A binder at this site has to hold a chemically mixed surface, where small polar side chains and exposed backbone lie among aliphatic groups and arginines. Any polar group it buries gives up water and needs a new partner. The target is a thermonuclease family protein from Alphaproteobacteria, possibly a single domain of it, and the binder is a nanobody. All structures and outcomes here are computed predictions, untested by experiment.

Target sequence: MTRALTALGLLLALGASACAQSLRVIDGDTVSVRGEAVRIVGLDAPEIHGRCPAESRLARQAQARLAELLAGGATITRRGRDRYGRGLAIVQDAEGRDVAQVMISEGLARPYDGRGRRAGWC

Starting nanobody: QVQLQESGGGSVQAGGSLRLSCVASGSISSIDSTDWYRQAPGKQRELVAGIFSDGSTRYGDFVKGRFTISRDNAKNTVYLQMDSLKPEDTAVYYCAALVQLSPDRFKVYWGHGTQVTVSS

The predicted pose of the binder on its target:
């Protein structure tokens, strides 16, 4: 079914509140695509409601930077789901860069393969 | 590849009207939907309206019937008619195109934006 995302977006012509943005940055490791939250593969980002003020500040920086990277366009390639049922994807900016790699190289996230304990940010 | 160019922005008094245009070029047969977004200073882009390839439409909640999206396939142009404009509608308005490349892959293209300013 090559149009699954399109079918979801065809539900309403009435402007209901379920009408979701094509792309929105939620935080430094998560975007919303047509209302579905999708986790970016390969990184661990600080939490906006983190355990300390330093984590929260870094998380807002990461969120803002990711939004900046995707402002010129995005390519999203789905990679299944995690153990919590969240969609996973590789996300590239308009230049074709893997945003996970850019975020890691800029100190806004850490490499993470989805296994084991994540290091803290405090 | 898809290129999008917005036009029709400008300054108007509250209660006024503007019509925005988004002209698409390139691989336009692959476009699954074309949307209008807006971004006010300090905010993320938010959906204003969208039109799918089958002609069905969607609107952001704040629109409340004031805006109408439409398409002219002969001109590869999507329009946003904005009526009853309010100062809160002041933003840069962006056209976006969603292209479904495969079942697992899609791409979002953005135009450069057009400024809309509504004076009280």
């Amino acid at each position: 079914m090559t149009r699954a995302l399109t079918a979801l977006g065809l539900l309403l012509a009435l402007g209901a509140s379920a009408c979701a943005q094509s792309l929105r940055v939620i935080d430094g490791d998560t975007v919303s695509v047509r209302g579905e939250a999708v986790r970016i593969v390969g990184l661990d980002a600080p939490e906006i409601h983190g355990r300390c003020p330093a984590e929260s500040r870094l998380a807002r920086q990461a969120q803002a930077r990711l939004a900046e990277l995707l402002a010129g366009g995005a390519t999203i390639t789905r990679r299944g789901r995690d153990r919590y049922g969240r969609g996973l994807a590789i996300v590239q900016d308009a230049e074709g860069r893997d945003v996970a790699q850019v975020m890691i190289s800029e100190g806004l996230a850490r490499p993470y393969d989805g296994r084991g304990r994540r290091a803290g940010w405090c | 590849q898809v290129q999008l160019q917005e036009s029709g922005g400008g300054s108007v008094q509250a209660g006024g009207s503007l019509r925005l245009s988004c002209v698409a070029s390139g691989s336009i047969s692959s476009i699954d939907s074309t949307d209008w977004y807006r971004q006010a200073p300090g905010k993320q882009r938010e959906l204003v309206a969208g039109i799918f390839s089958d002609g069905s439409t969607r609107y952001g909640d704040f629109v409340k019937g004031r805006f109408t999206i439409s398409r002219d396939n002969a001109k590869n142009t999507v329009y946003l008619q904005m009526d009853s404009l309010k100062p809160e509608d002041t933003a840069v308005y962006y056209c976006a195109a969603l292209v479904q490349l495969s079942p697992d892959r899609f791409k979002v293209y953005w135009g450069h934006g057009t400024q809309v300013t509504v004076s009280s």

Numbering runs sequentially along each chain and follows no antibody scheme. At the start, the binder's CDR3 makes backbone hydrogen bonds with the target strand at Ala74, Ile76 and Arg78, while CDR1, CDR2 and the framework meet target Ala20 to Ser22. Each step changes the parent, the best design so far.

## Step 1: position 32

The Asp32→Ile variant shows reduced predicted binding. This CDR1 aspartate has no steady target contact, yet with isoleucine the binder cannot be placed reliably. The contacts do not explain the loss, and the parent stays.

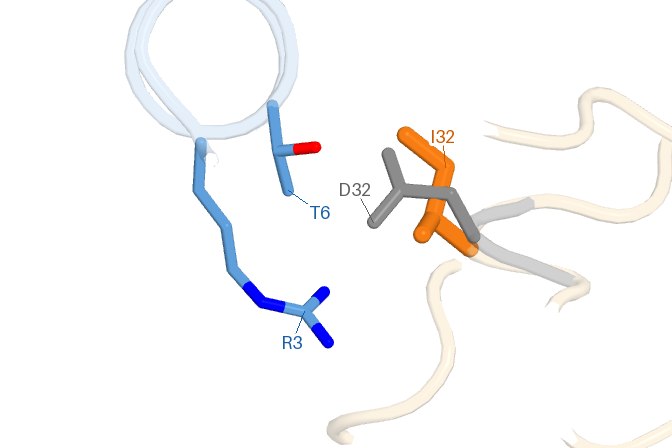
Asp32→Ile laid onto the parent's pose near target Arg3 and Thr6, with the old side chain gray, the new one orange and target residues blue. Only one of the repeated predictions is pictured each time, with dashes for its possible hydrogen bonds; the discussion ignores those that don't recur across predictions.

## Step 2: position 105

The way I see it, Arg105→Thr is a gain for predicted binding. In CDR3, the arginine rests against target Thr75, whereas threonine hydrogen-bonds to target Thr77, and the pose shifts. A shorter, uncharged side chain may sit more easily beside this arginine-bearing strand. The variant becomes the parent.

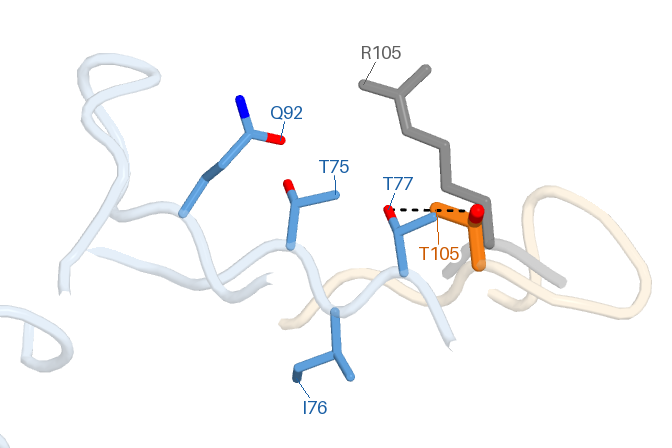
Arg105→Thr with target Thr75, Ile76, Thr77 and Gln92.

## Step 3: positions 52 and 106

The variant with Phe52→Tyr and Phe106→Pro behaves as a compromised binder in the model. Phe106 lies against target Val33 and Ile76 and shares a backbone hydrogen bond with Ile76. Proline has no amide hydrogen, which may upset that pairing. The binder adopts another pose, with Pro106 against target Arg60, Gln63 and Ala64. CDR2 position 52, without a steady contact in the parent, now meets target Arg57. Neither change is kept.

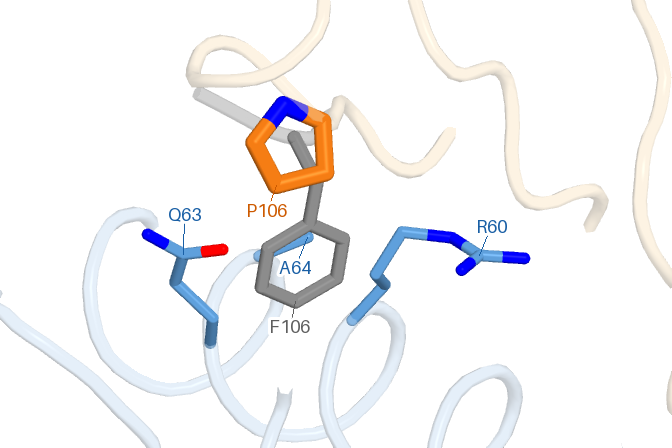
Phe106→Pro, with the old binder laid onto the new pose, beside target Arg60, Gln63 and Ala64.

## Step 4: positions 52 and 106

Carrying Phe52→Ala and Phe106→Glu, the modelled complex appears more stable than the parent. Glu106 trades the ring's nonpolar contacts for a salt bridge with target Arg78 and keeps the backbone bond to Ile76. Position 52 has no steady contact before or after, and binder Tyr37 gains a hydrogen bond to the backbone of target Leu23. The credit cannot be divided between the changes, and both carry forward.

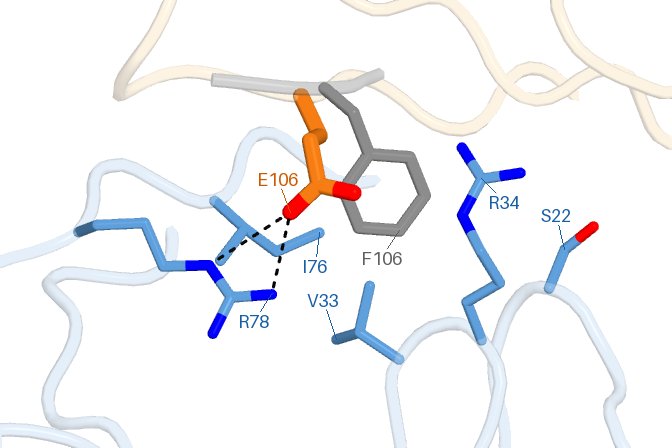
Phe106→Glu with target Val33, Arg34, Ile76 and Arg78.

## Step 5: positions 104 and 108

The variant with Asp104→Tyr and Val108→Arg shows sharply reduced predicted binding. Both CDR3 positions keep their backbone bonds. Tyr104 adds contact with target Arg78, while Arg108 retains valine's contact with target Leu23, leans on Ala74 and hydrogen-bonds to Ser22. Nearby, binder Arg45 and Trp110 rearrange their contacts with target Leu70 and Ala71. A long, charged side chain may suit the Leu23 patch poorly, but either change could be responsible. The parent stays.

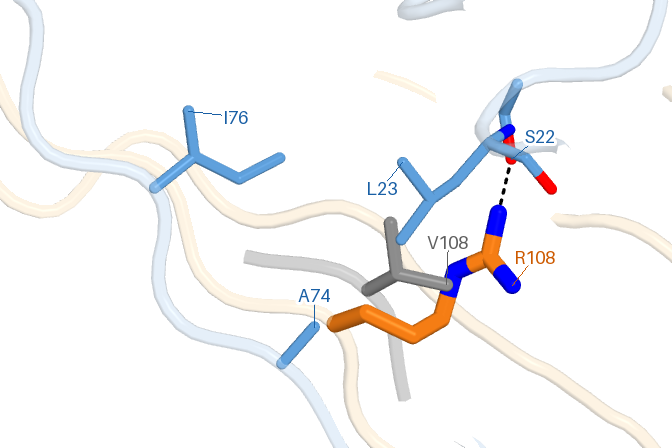
Val108→Arg with target Ser22, Leu23, Ala74 and Ile76.

## Step 6: position 58

I read Arg58→Trp as a gain for predicted binding. The CDR2 arginine hydrogen-bonds to the backbone of target Ala20. Tryptophan instead spreads across target Ser17, Ala20, Gln21 and Arg34, and its broad ring probably covers this patch better. Binder Ser33, Asp35 and Tyr37 gain contacts with target Arg34, Ser22 and Gln21 respectively, though binder Trp110 loses its bond to target Leu70. This is the new parent.

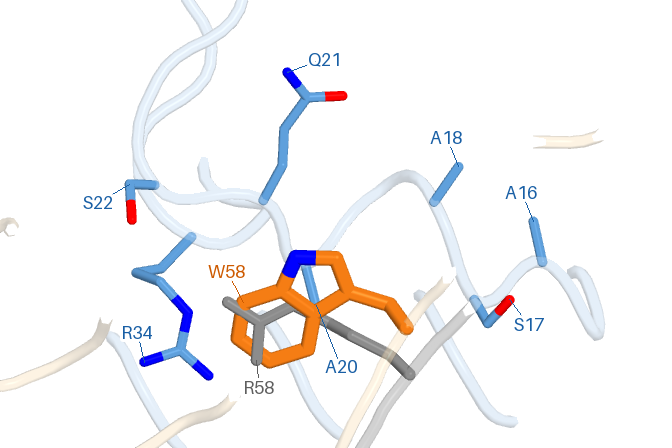
Arg58→Trp with target Ser17, Ala20, Gln21 and Arg34.

## Step 7: position 34

Variant Thr34→Asp is predicted to behave much like the parent. The CDR1 threonine has no steady contact and aspartate only grazes target Ser22, so the added charge seems to find little to do. The change is not kept.

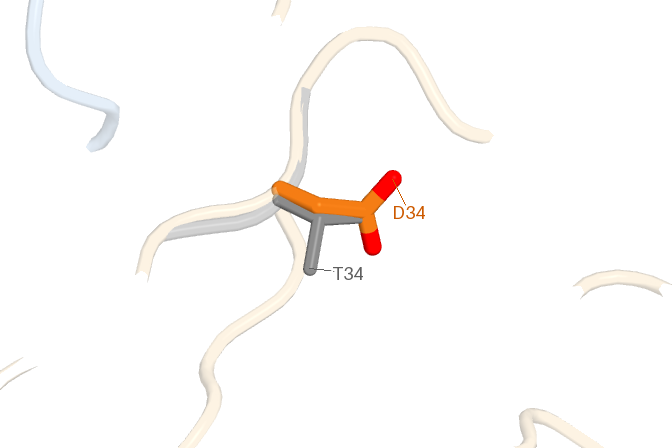
Thr34→Asp, with no target residue close enough to be drawn.

## Step 8: position 98

Carrying Leu98→Val, the modelled complex appears far less stable. This CDR3 leucine rests on target Val33 and Arg34. Valine meets Ser22 and Arg34 but no longer Val33, probably because it is shorter. Binder Ser33 loses its contacts with target Ser22 and Arg34, and binder Asp35 leaves target Gln21. New polar links elsewhere, including binder Glu106 to target Arg34, do not compensate. Leucine stays.

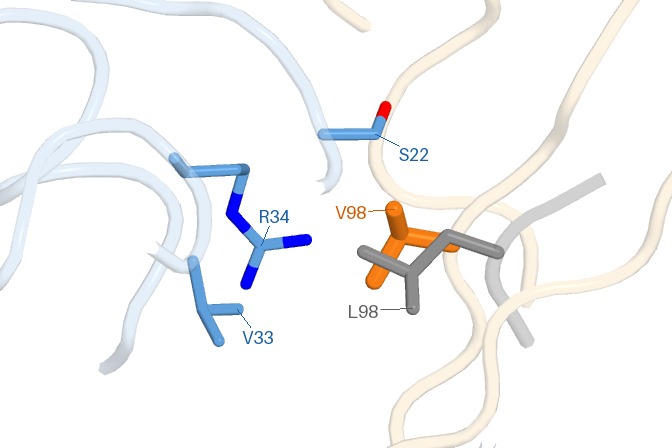
Leu98→Val with target Ser22, Val33 and Arg34.

## Step 9: position 104

The Asp104→Asn variant shows essentially unchanged predicted binding. Asparagine keeps the backbone bond to target Arg78 and also rests against that residue. The negative charge here appears dispensable, and the parent stays.

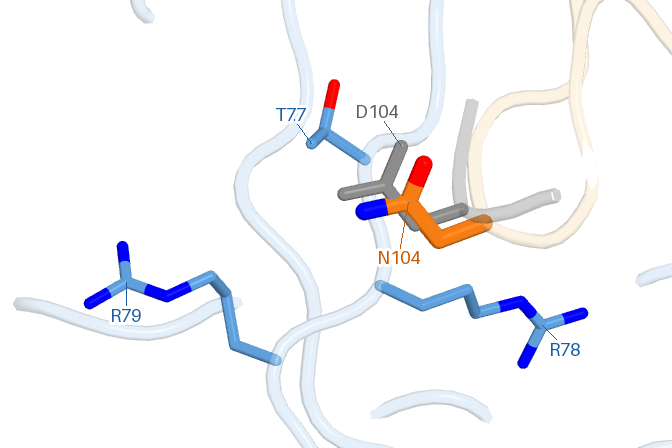
Asp104→Asn with target Thr77, Arg78 and Arg79.

## Step 10: positions 59 and 106

To my eye, Tyr59→Leu with Glu106→Arg is a non-event for predicted binding. CDR2 position 59 only swaps a faint contact with target Ala18 for one with Ser17. Arg106 puts a like charge near target Arg78, but it forms a salt bridge with target Glu36, meets Val33 and keeps the backbone bond to Ile76. These effects may cancel, which suggests the Arg78 salt bridge is replaceable. Neither change is kept.

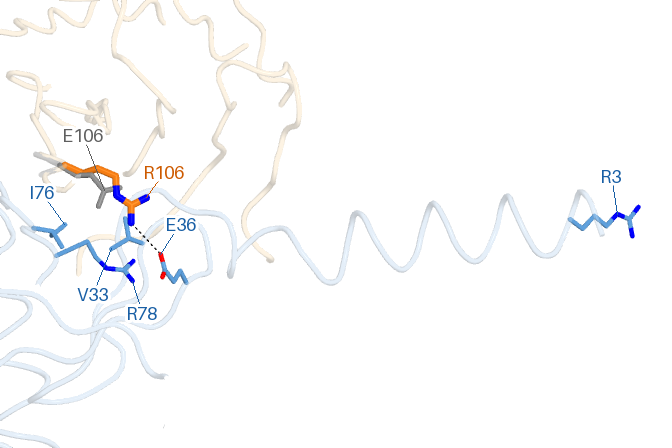
Glu106→Arg with target Val33, Glu36, Ile76 and Arg78.

## Step 11: position 35

Variant Asp35→Pro behaves as a severely compromised binder in the model. The CDR1 aspartate sits against target Gln21 and Ser22, hydrogen-bonding to both the side chain and backbone of Ser22. Proline holds no steady contact, the pose shifts, and binder Ser33 and Tyr37 lose hydrogen bonds to the same loop. Losing the carboxylate and constraining the backbone could both contribute. Aspartate stays.

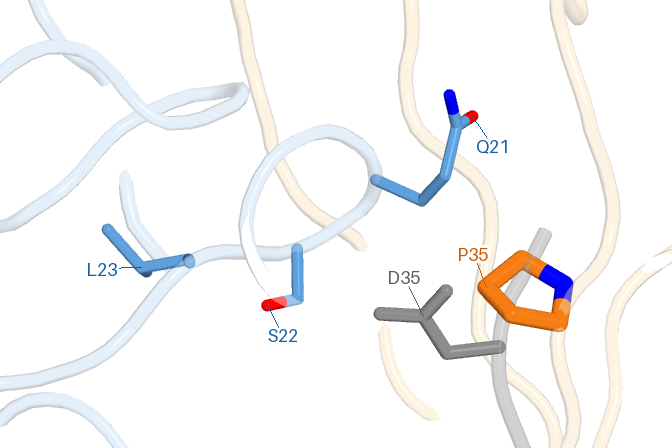
Asp35→Pro with target Gln21, Ser22 and Leu23.

## Step 12: positions 58 and 108

Carrying Trp58→His and Val108→Arg, the modelled complex appears less stable. Of the patch tryptophan covers, the smaller histidine reaches only target Ala20, and binder Ser33 and Asp35 lose contacts too. Arg108 keeps valine's contact with target Leu23 and backbone bond to Ala74. Reduced coverage is a plausible cause, but Arg108 also features in the loss at step 5. The parent stays.

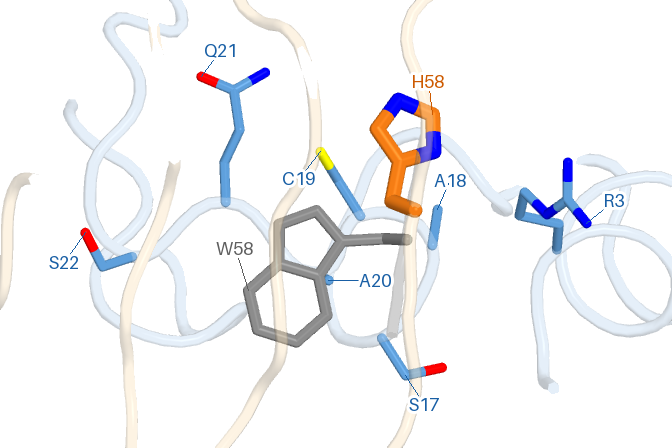
Trp58→His with target Ser17, Ala20, Gln21 and Ser22.

## Step 13: position 98

The Leu98→Gln variant shows greatly reduced predicted binding. Glutamine hydrogen-bonds to target Ser22 and Arg34 but gives up Val33, and the pose shifts. Binder Ser33 and Asp35 lose the same contacts as with valine. Together, these variants suggest that the position needs both leucine's reach and its nonpolar character, so leucine stays.

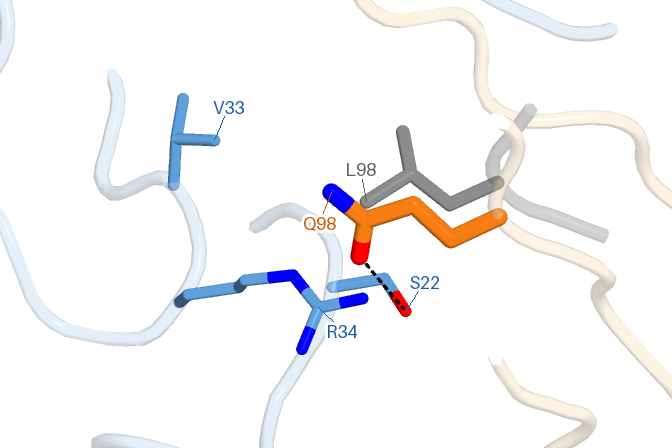
Leu98→Gln with target Ser22, Val33 and Arg34.

## Step 14: position 105

As I see it, Thr105→Ile makes no real difference to predicted binding. In the current parent, threonine only brushes target Thr75, Ile76 and Thr77, and isoleucine does the same. The hydroxyl therefore seems unnecessary, and the gain at step 2 may owe more to removing arginine. The parent stays.

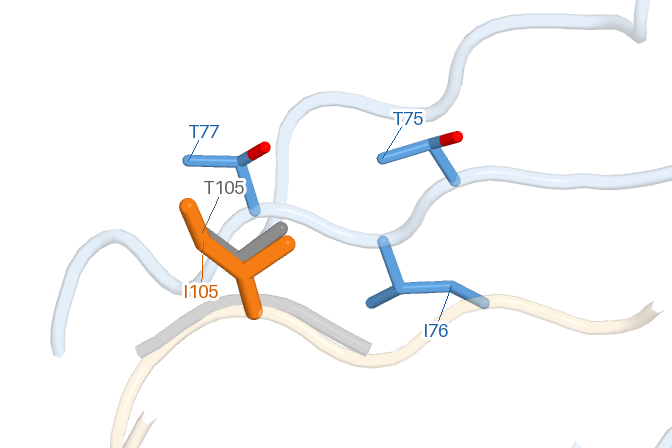
Thr105→Ile with target Thr75, Ile76 and Thr77.

## Step 15: position 104

Variant Asp104→Glu behaves as the parent's equal in the model. The longer acid preserves the backbone bond to target Arg78 and adds no contact. As with asparagine, the main chain seems to do the work. The change is not kept.

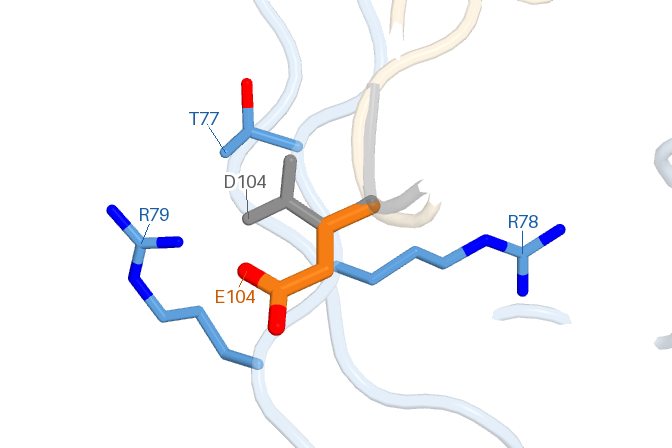
Asp104→Glu with target Thr77, Arg78 and Arg79.

## Step 16: positions 58 and 105

Carrying Trp58→Arg and Thr105→Arg, the modelled complex appears less stable. Arg58 regains the backbone bond to target Ala20 and lies along Cys19 to Gln21, but lacks tryptophan's contacts with Ser17 and Arg34. Arg105 settles against target Thr75 again. Binder Ser33 and Asp35 lose contacts, and new polar links elsewhere do not make up the difference. The result agrees with steps 2 and 6, and the parent stays.

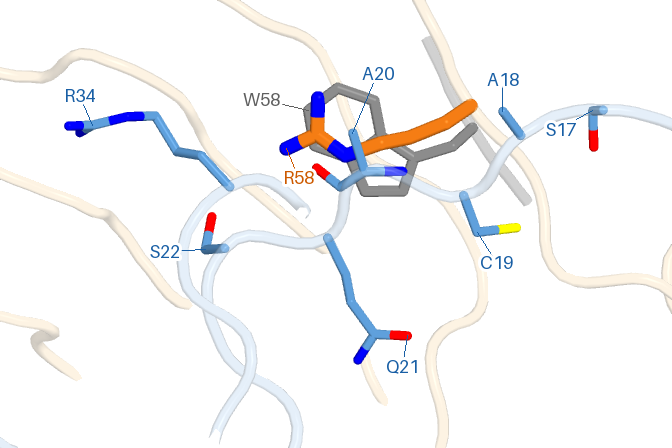
Trp58→Arg with target Ser17, Cys19, Ala20, Gln21 and Arg34.

## Step 17: positions 32 and 105

The variant with Asp32→Glu and Thr105→Ser shows about the same predicted binding. Asp32 forms a salt bridge with target Arg34 in this parent, whereas glutamate only skims that residue. Ser105, like threonine, lightly meets target Thr75 to Thr77. Neither the salt bridge nor the methyl group appears critical, and the parent stays.

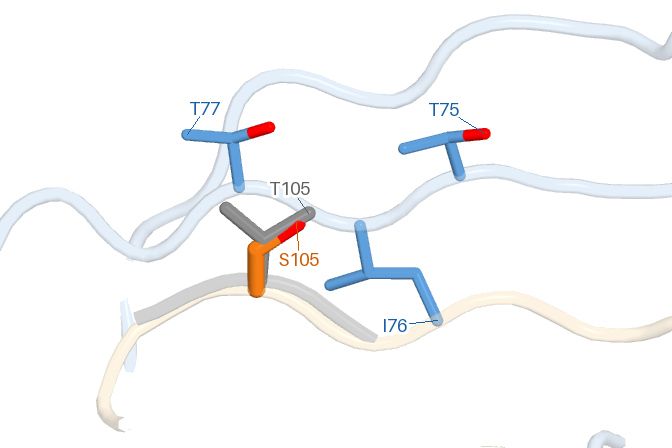
Thr105→Ser with target Thr75, Ile76 and Thr77.

## What this target wants

The best design comes from step 6 and carries Phe52→Ala, Arg58→Trp, Arg105→Thr and Phe106→Glu. It is predicted to bind far better than the start, with a confidently modelled interface.

Final nanobody: QVQLQESGGGSVQAGGSLRLSCVASGSISSIDSTDWYRQAPGKQRELVAGIASDGSTWYGDFVKGRFTISRDNAKNTVYLQMDSLKPEDTAVYYCAALVQLSPDTEKVYWGHGTQVTVSS

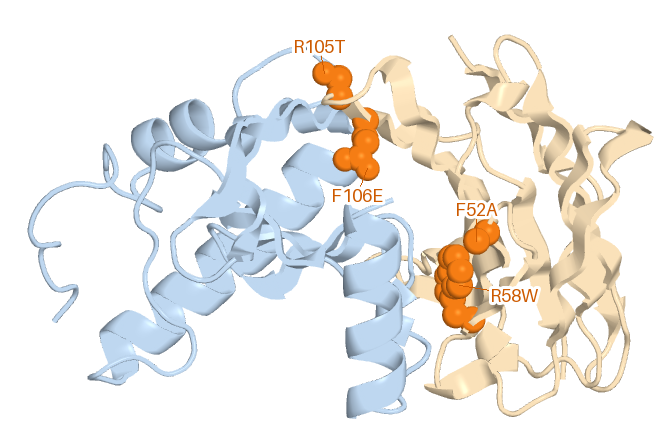
The final complex, with the target pale blue, the binder pale orange and side chains that differ from the start as orange spheres.

The predictions favor a close fit around target Gln21, Ser22, Val33 and Arg34. On the binder, that means hydrogen-bonding Asp35, nonpolar Leu98 and a broad ring such as tryptophan at 58, supported by Ser33 and Tyr37. Binder Arg45 and Trp110, never varied, hold the edge near target Ala71.

They also favor intact backbone pairing from binder positions 104, 106 and 108 to target Arg78, Ile76 and Ala74. Side chains along this stretch have more latitude: aspartate, asparagine or glutamate at 104, a compact uncharged residue at 105, and at 106 glutamate or possibly arginine, each with a salt-bridge partner. Valine remains the best-supported choice at 108.

The predictions argue against proline at 35, a shorter or polar residue at 98, arginine at 58 or 105, and isoleucine at 32, which is tried only in the starting design. Proline at 106, tyrosine at 52 or 104, histidine at 58 and arginine at 108 are also suspect, though each appears only in paired changes.